The target is a DUF4252 domain-containing protein. Its site is a largely helical surface where aromatic and aliphatic patches lie among charged side chains.

Target sequence: MNHKILGLFSLLILSAVAYAQTGMDSTTAASPVKTLTLKQYNTYLNGPDLSALALPATMNDYPMPDRVLKLQRELKLTAAQVDKVKGINSYLQLKKTEIGQSIIRNEKALDRLFSTHKVDDGNIIFFATQSGSYQGEYRTAVLSACYNTYKVLTPVQLSTLRGLKNHN

The starting design is a three-helix minibinder of 87 residues: EEERERERDRYMEKLALGYEPDTLEQMAKQAAERLAQLEANLAAYEKHLREKGGDDNDEGLKLIREEVEAMAKELARAKRRSEKAKQ

Predicted structure:
Amino acid sequence: MNHKILGLFSLLILSAVAYAQTGMDSTTAASPVKTLTLKQYNTYLNGPDLSALALPATMNDYPMPDRVLKLQRELKLTAAQVDKVKGINSYLQLKKTEIGQSIIRNEKALDRLFSTHKVDDGNIIFFATQSGSYQGEYRTAVLSACYNTYKVLTPVQLSTLRGLKNHN
Amino acid sequence: EEERERERDRYMEKLALGYEPDTLEQMAKQAAERLAQLEANLAAYEKHLREKGGDDNDEGLKLIREEVEAMAKELARAKRRSEKAKQ
Repeated sequence: MNHKILGLFSLLILSAVAYAQTGMDSTTAASPVKTLTLKQYNTYLNGPDLSALALPATMNDYPMPDRVLKLQRELKLTAAQVDKVKGINSYLQLKKTEIGQSIIRNEKALDRLFSTHKVDDGNIIFFATQSGSYQGEYRTAVLSACYNTYKVLTPVQLSTLRGLKNHN
Repeated sequence: EEERERERDRYMEKLALGYEPDTLEQMAKQAAERLAQLEANLAAYEKHLREKGGDDNDEGLKLIREEVEAMAKELARAKRRSEKAKQ
């Protein structure tokens, strides 16, 4: 175990790099991908920014599942409704985790190809096409989550949700 | 990097314990479809490389194969989660 880990991060070598792995590194230095801030990197690690991807739904009263869960007392959700919305939210979190990893690998590959001047039309097409595919799949999951959450709620609950948005 | 990947795998495994078997099977199916698409795109890049006279030392080919391998590992993990949930 340790030899293979250290071998891959041989660099690792890690004297300073090794203790950066402990999380004792208090610096908020640049992300592992130089084209991204640490905040952007962590956003990709956890999936693209959900609020921007969901705007067509949330601006038209198709709520995000996590917002409905936060307001379950105010909306008087039944236990069955809570279970359904939790399932919707959990699926979205799984997609978020999967897609974020792929986006980060994509950014690292492009940075490496350009920085070493090994880029060409073929590998640009490969990684740009994959980036579009990953982001499309993720946005589909986000918009579907809003749509499915809407279908779980009653018209009265949706009316209550609109009122909470406008009052607070 | 590889240590962070293992931590993410443990997190995903904990999340999976709470899911219905049908949901996990659907995710494994989606991972298989992604892998198939990546393999098709790898074949297209290999053709491109042959047409321009490149060889197996091409950096793009290395990185593309690494992406295919990463997705194959994700598929294997998704299948294990799905199989475990059926028990």

All structures and binding changes here come from a predictive model, not from measurement. Each swap is made in the binder, on the best design so far, called the baseline.

## Position 8

What happens on changing arginine 8 to tyrosine? Predicted binding is unchanged. In the first helix, the ring keeps arginine's contact with target Gln101 and adds Thr97, while binder Asn41 loses its hydrogen bond to target Gln130.

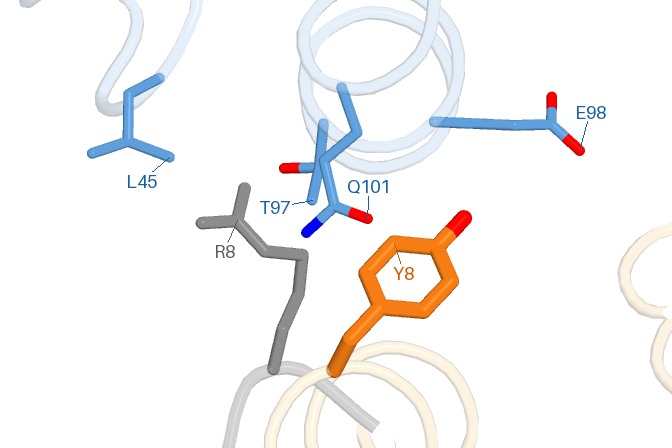
Arginine 8 to tyrosine near target Thr97 and Gln101, with the old side chain gray, the new orange and target residues blue. These views use one predicted model apiece and draw its polar contacts as dashes; the discussion ignores those that don't recur across predictions.

## Position 2

Does glutamate 2 to tryptophan matter? The variant ranks about the same. Although the pose shifts, neither side chain makes lasting contact with the target.

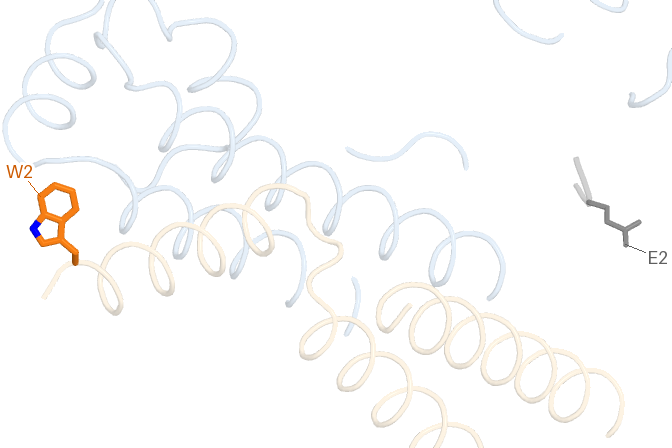
Glutamate 2 to tryptophan, with the old binder overlaid on the new pose and no target residue nearby.

## Position 5

What about glutamate 5 to aspartate? The calculation has no preference. The pose moves again, but this first-helix acid stays off the interface at either length.

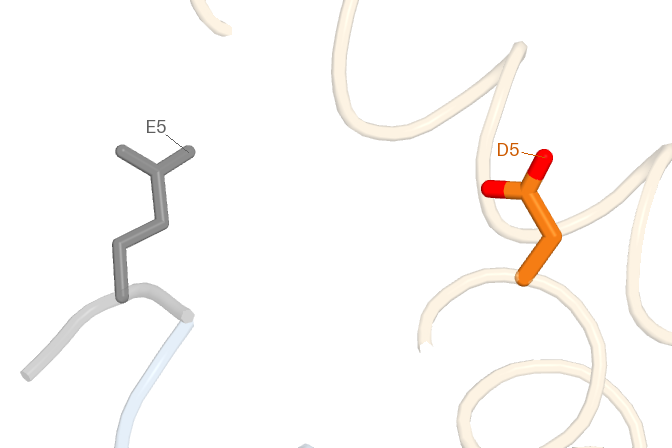
Glutamate 5 to aspartate, with the old binder overlaid on the new pose and no target residue nearby.

## Position 19

How does tyrosine 19 to phenylalanine fare? Predicted binding is improved, and this becomes the baseline. The loop residue gives up a hydrogen bond to the backbone of target Ser90, but now lies against Tyr91 as well as Ser90 and Leu94. Nonpolar contact seems worth more here than the hydroxyl.

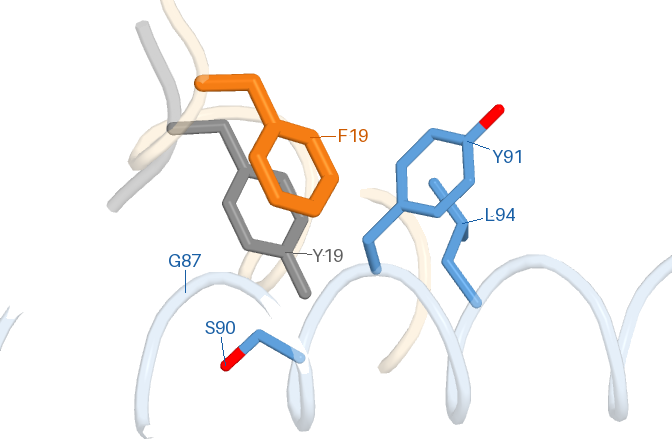
Tyrosine 19 to phenylalanine beside target Ser90, Tyr91 and Leu94.

## Positions 60 and 64

What if we change glycine 60 to valine and isoleucine 64 to phenylalanine? The pair ranks far worse. In the baseline's third helix, Gly60 grazes target Leu113 and Asn123, while Ile64 rests on target Phe126 and Phe127. Added bulk may crowd this face, but the variant cannot be placed reliably, so its contacts are unknown.

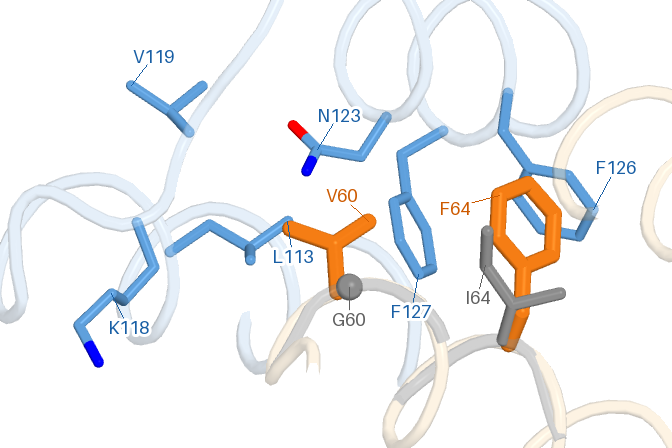
Glycine 60 to valine and isoleucine 64 to phenylalanine, overlaid on the earlier pose near target Leu113, Asn123, Phe126 and Phe127.

## Positions 41 and 67

And asparagine 41 to leucine with glutamate 67 to arginine? The modelled interface deteriorates sharply. Leucine still touches target Phe126 but cannot keep the hydrogen bond to Gln130. Arginine retains a hydrogen bond to target Tyr134, yet replaces a salt bridge to Arg105 with adjacent positive charges. Repulsion is a plausible cause, though both swaps may contribute.

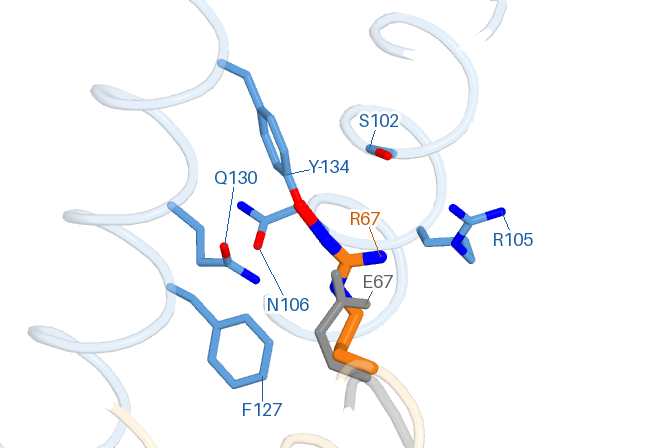
Glutamate 67 to arginine near target Arg105 and Tyr134.

## Positions 45 and 59

What follows from tyrosine 45 to serine plus glutamate 59 to glycine? This variant is predicted to bind far more weakly, and has no dependable pose. Binder Tyr45 normally covers target Gly122 and hydrogen-bonds to Asn123, while binder Glu59 pairs with target Arg112. The small replacements probably cannot reach these partners.

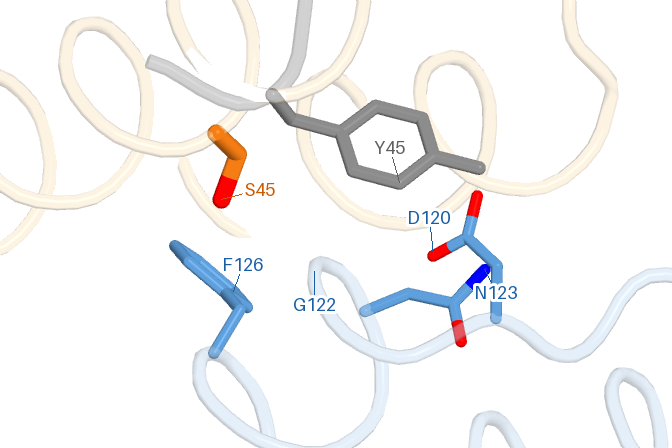
Tyrosine 45 to serine near target Gly122 and Asn123.

## Positions 12 and 15

Where do methionine 12 to valine and leucine 15 to alanine leave us? Predicted binding is reduced. Valine keeps target Leu94 and Glu98 but loses Thr97; alanine loses target Gln93 and only brushes Leu94. The first helix apparently needs longer side chains at one or both positions.

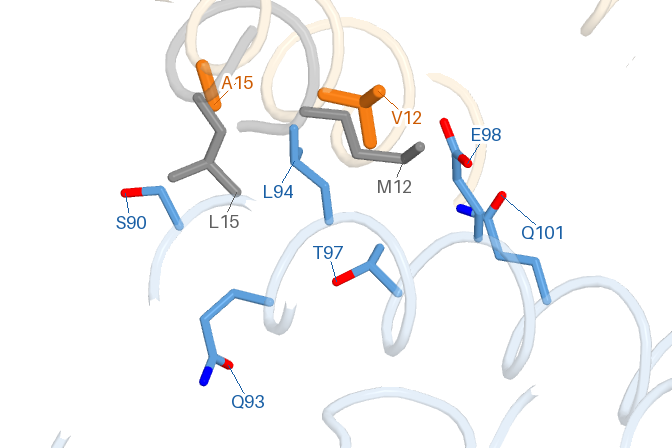
Methionine 12 to valine and leucine 15 to alanine, facing target Gln93, Leu94 and Thr97.

## Positions 19 and 41

How about phenylalanine 19 to glutamine with asparagine 41 to isoleucine? The calculation disfavors them. Glutamine hydrogen-bonds to the backbone of target Gly87 but leaves Ser90 and Leu94, and isoleucine forfeits the bond to target Gln130. Either loss could outweigh the new bond.

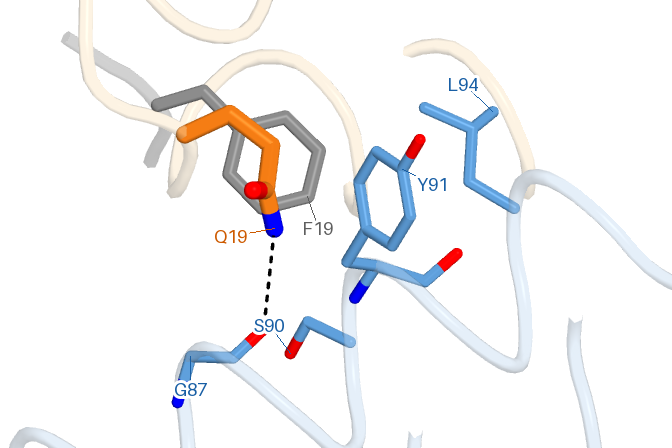
Phenylalanine 19 to glutamine near target Gly87, Ser90, Tyr91 and Leu94.

## Position 64

What does isoleucine 64 to tyrosine do? It ranks worse. Tyrosine keeps target Phe126 and Phe127 and even adds a hydrogen bond to Gln130. However, binder Leu38 and Asn41 lose touch with target Phe126 as other second-helix residues meet it, suggesting that the ring disturbs the surrounding fit.

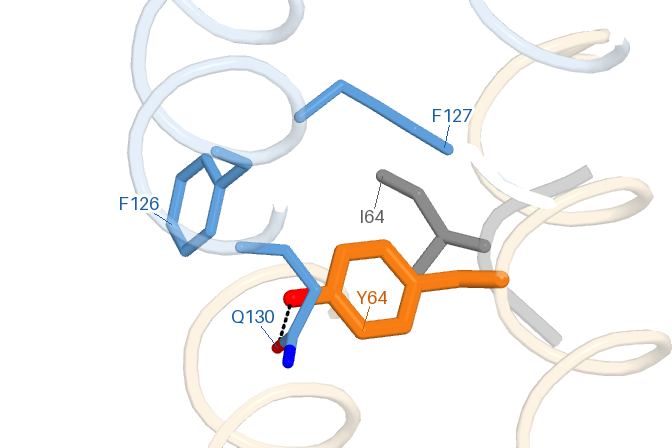
Isoleucine 64 to tyrosine beside target Phe126, Phe127 and Gln130.

## Position 19 again

What would you expect from phenylalanine 19 to valine? It is predicted to bind much more tightly, and becomes the baseline. Valine holds target Ser90 and Tyr91 without reaching Leu94, while binder Met27 gains contact with target Lys95, and binder His48 with target Asp120. A compact nonpolar group may help the helices settle, though the contacts hardly explain so large a gain.

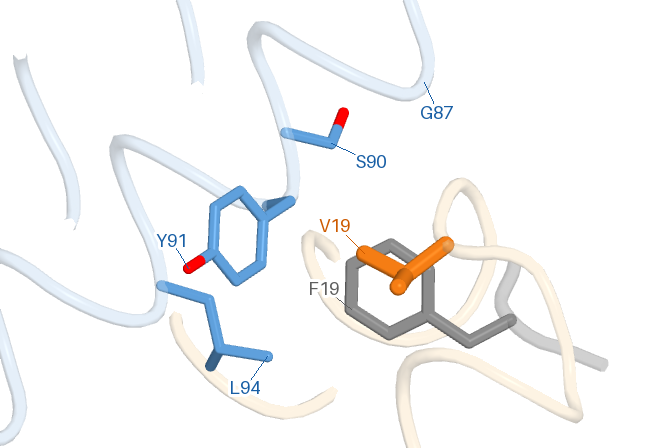
Phenylalanine 19 to valine beside target Ser90, Tyr91 and Leu94.

## Positions 71 and 81

What comes of methionine 71 to glutamate with arginine 81 to leucine? The modelled interface improves, and both swaps join the baseline. Where methionine simply touches target Tyr134, glutamate adds hydrogen bonds to Tyr134 and Ser102 and a salt bridge to Arg105. Position 81 only skims target Leu94 either way. Glutamate offers the likelier explanation, but neither swap is tested alone.

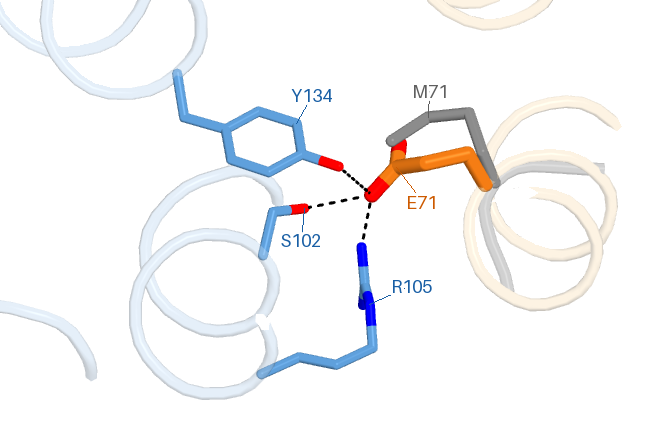
Methionine 71 to glutamate among target Ser102, Arg105 and Tyr134.

## Positions 42 and 64

How do leucine 42 to lysine and isoleucine 64 to valine compare? They rank about level with the baseline. Position 42 scarcely reaches target Phe126 in either form, and valine preserves isoleucine's contacts with target Phe126 and Phe127.

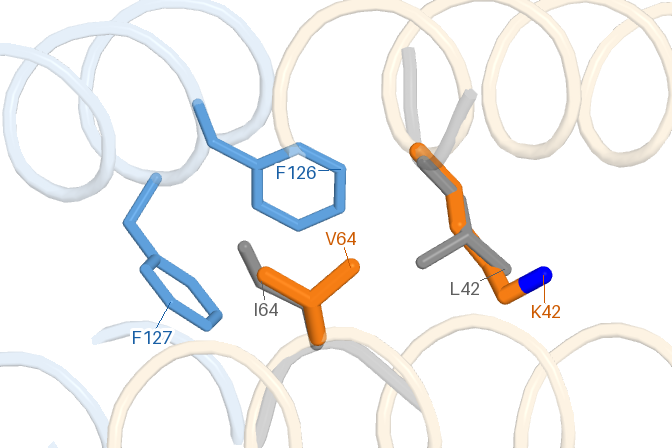
Leucine 42 to lysine and isoleucine 64 to valine near target Phe126 and Phe127.

## Position 63

And leucine 63 to isoleucine? Predicted binding holds steady. Both isomers nestle against target Ala109, Arg112, Leu113 and Phe127, so this patch seems to accept either branching pattern.

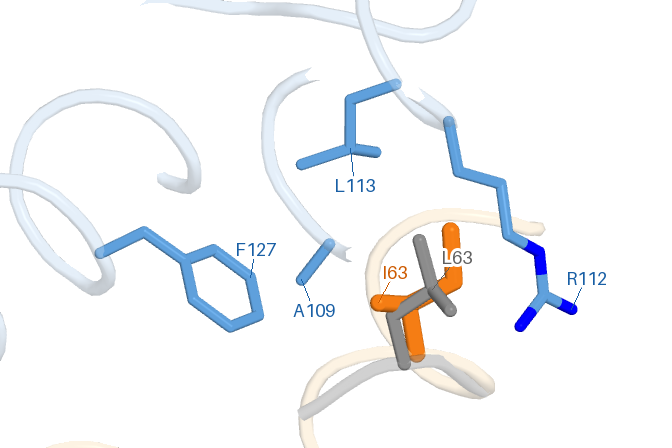
Leucine 63 to isoleucine among target Ala109, Arg112, Leu113 and Phe127.

## Positions 67 and 70

What if we combine glutamate 67 to tryptophan with alanine 70 to tryptophan? The pair is strongly disfavored by the calculation. The rings reach additional target residues, Gln101, Ser102 and Asn106, but target Arg105 loses its salt bridges to both binder positions 67 and 71. Extra contact apparently cannot replace that charge pairing, and the bulk itself may hurt.

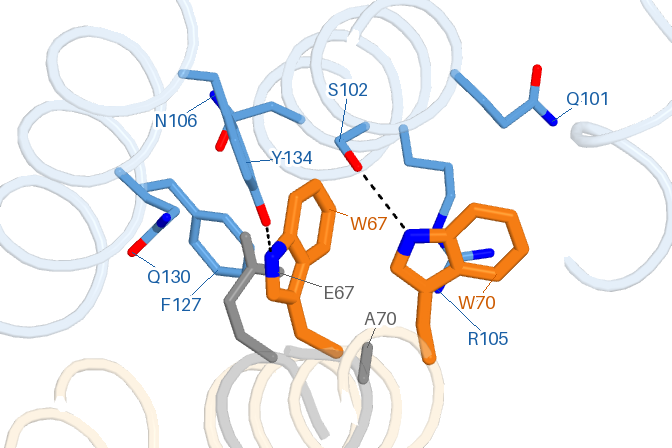
Glutamate 67 and alanine 70 to tryptophan around target Gln101, Arg105 and Tyr134.

## Position 64 again

What does isoleucine 64 to valine do alone? Predicted binding is essentially unchanged, so the baseline stays. Valine again meets target Phe126 and Phe127, suggesting that isoleucine's extra carbon is dispensable.

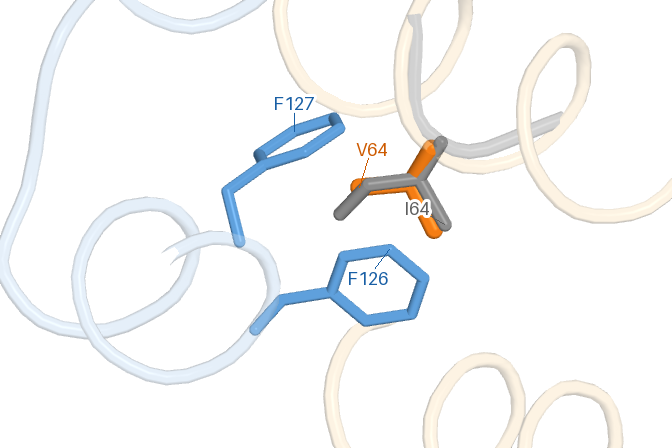
Isoleucine 64 to valine beside target Phe126 and Phe127.

## What the target wants

The best design ranks far better than the start and carries tyrosine 19 to valine, methionine 71 to glutamate and arginine 81 to leucine: EEERERERDRYMEKLALGVEPDTLEQMAKQAAERLAQLEANLAAYEKHLREKGGDDNDEGLKLIREEVEAEAKELARAKRLSEKAKQ

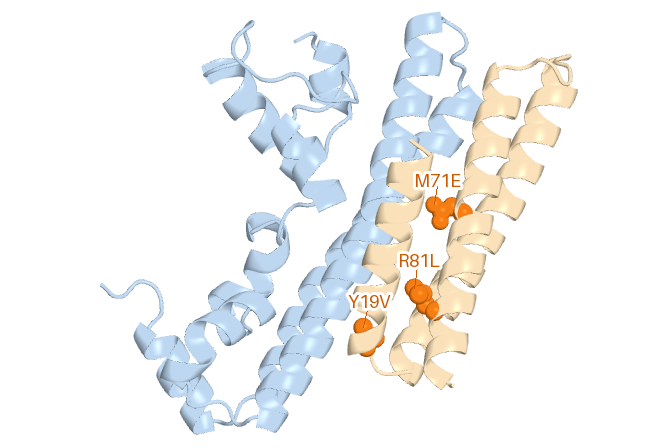
The final complex, with the target pale blue, the binder pale orange and side chains that differ from the start as orange spheres.

The predictions favor a compact nonpolar residue at binder position 19, against target Ser90 and Tyr91, and aliphatic residues at 63 and 64, against target Phe127 and its neighbors. Judging from paired swaps, they also favor glutamates at 67 and 71 around target Arg105, and long nonpolar side chains at 12 and 15 over target Leu94. With the same caution, they support keeping binder Asn41, Tyr45, Glu59 and Gly60.

The calculation disfavors aromatic rings at binder position 64, and variants that shorten the side chains at 12 and 15 or at 45 and 59. It also strongly disfavors those that offer target Arg105 a positive charge or bulky rings in place of an acid.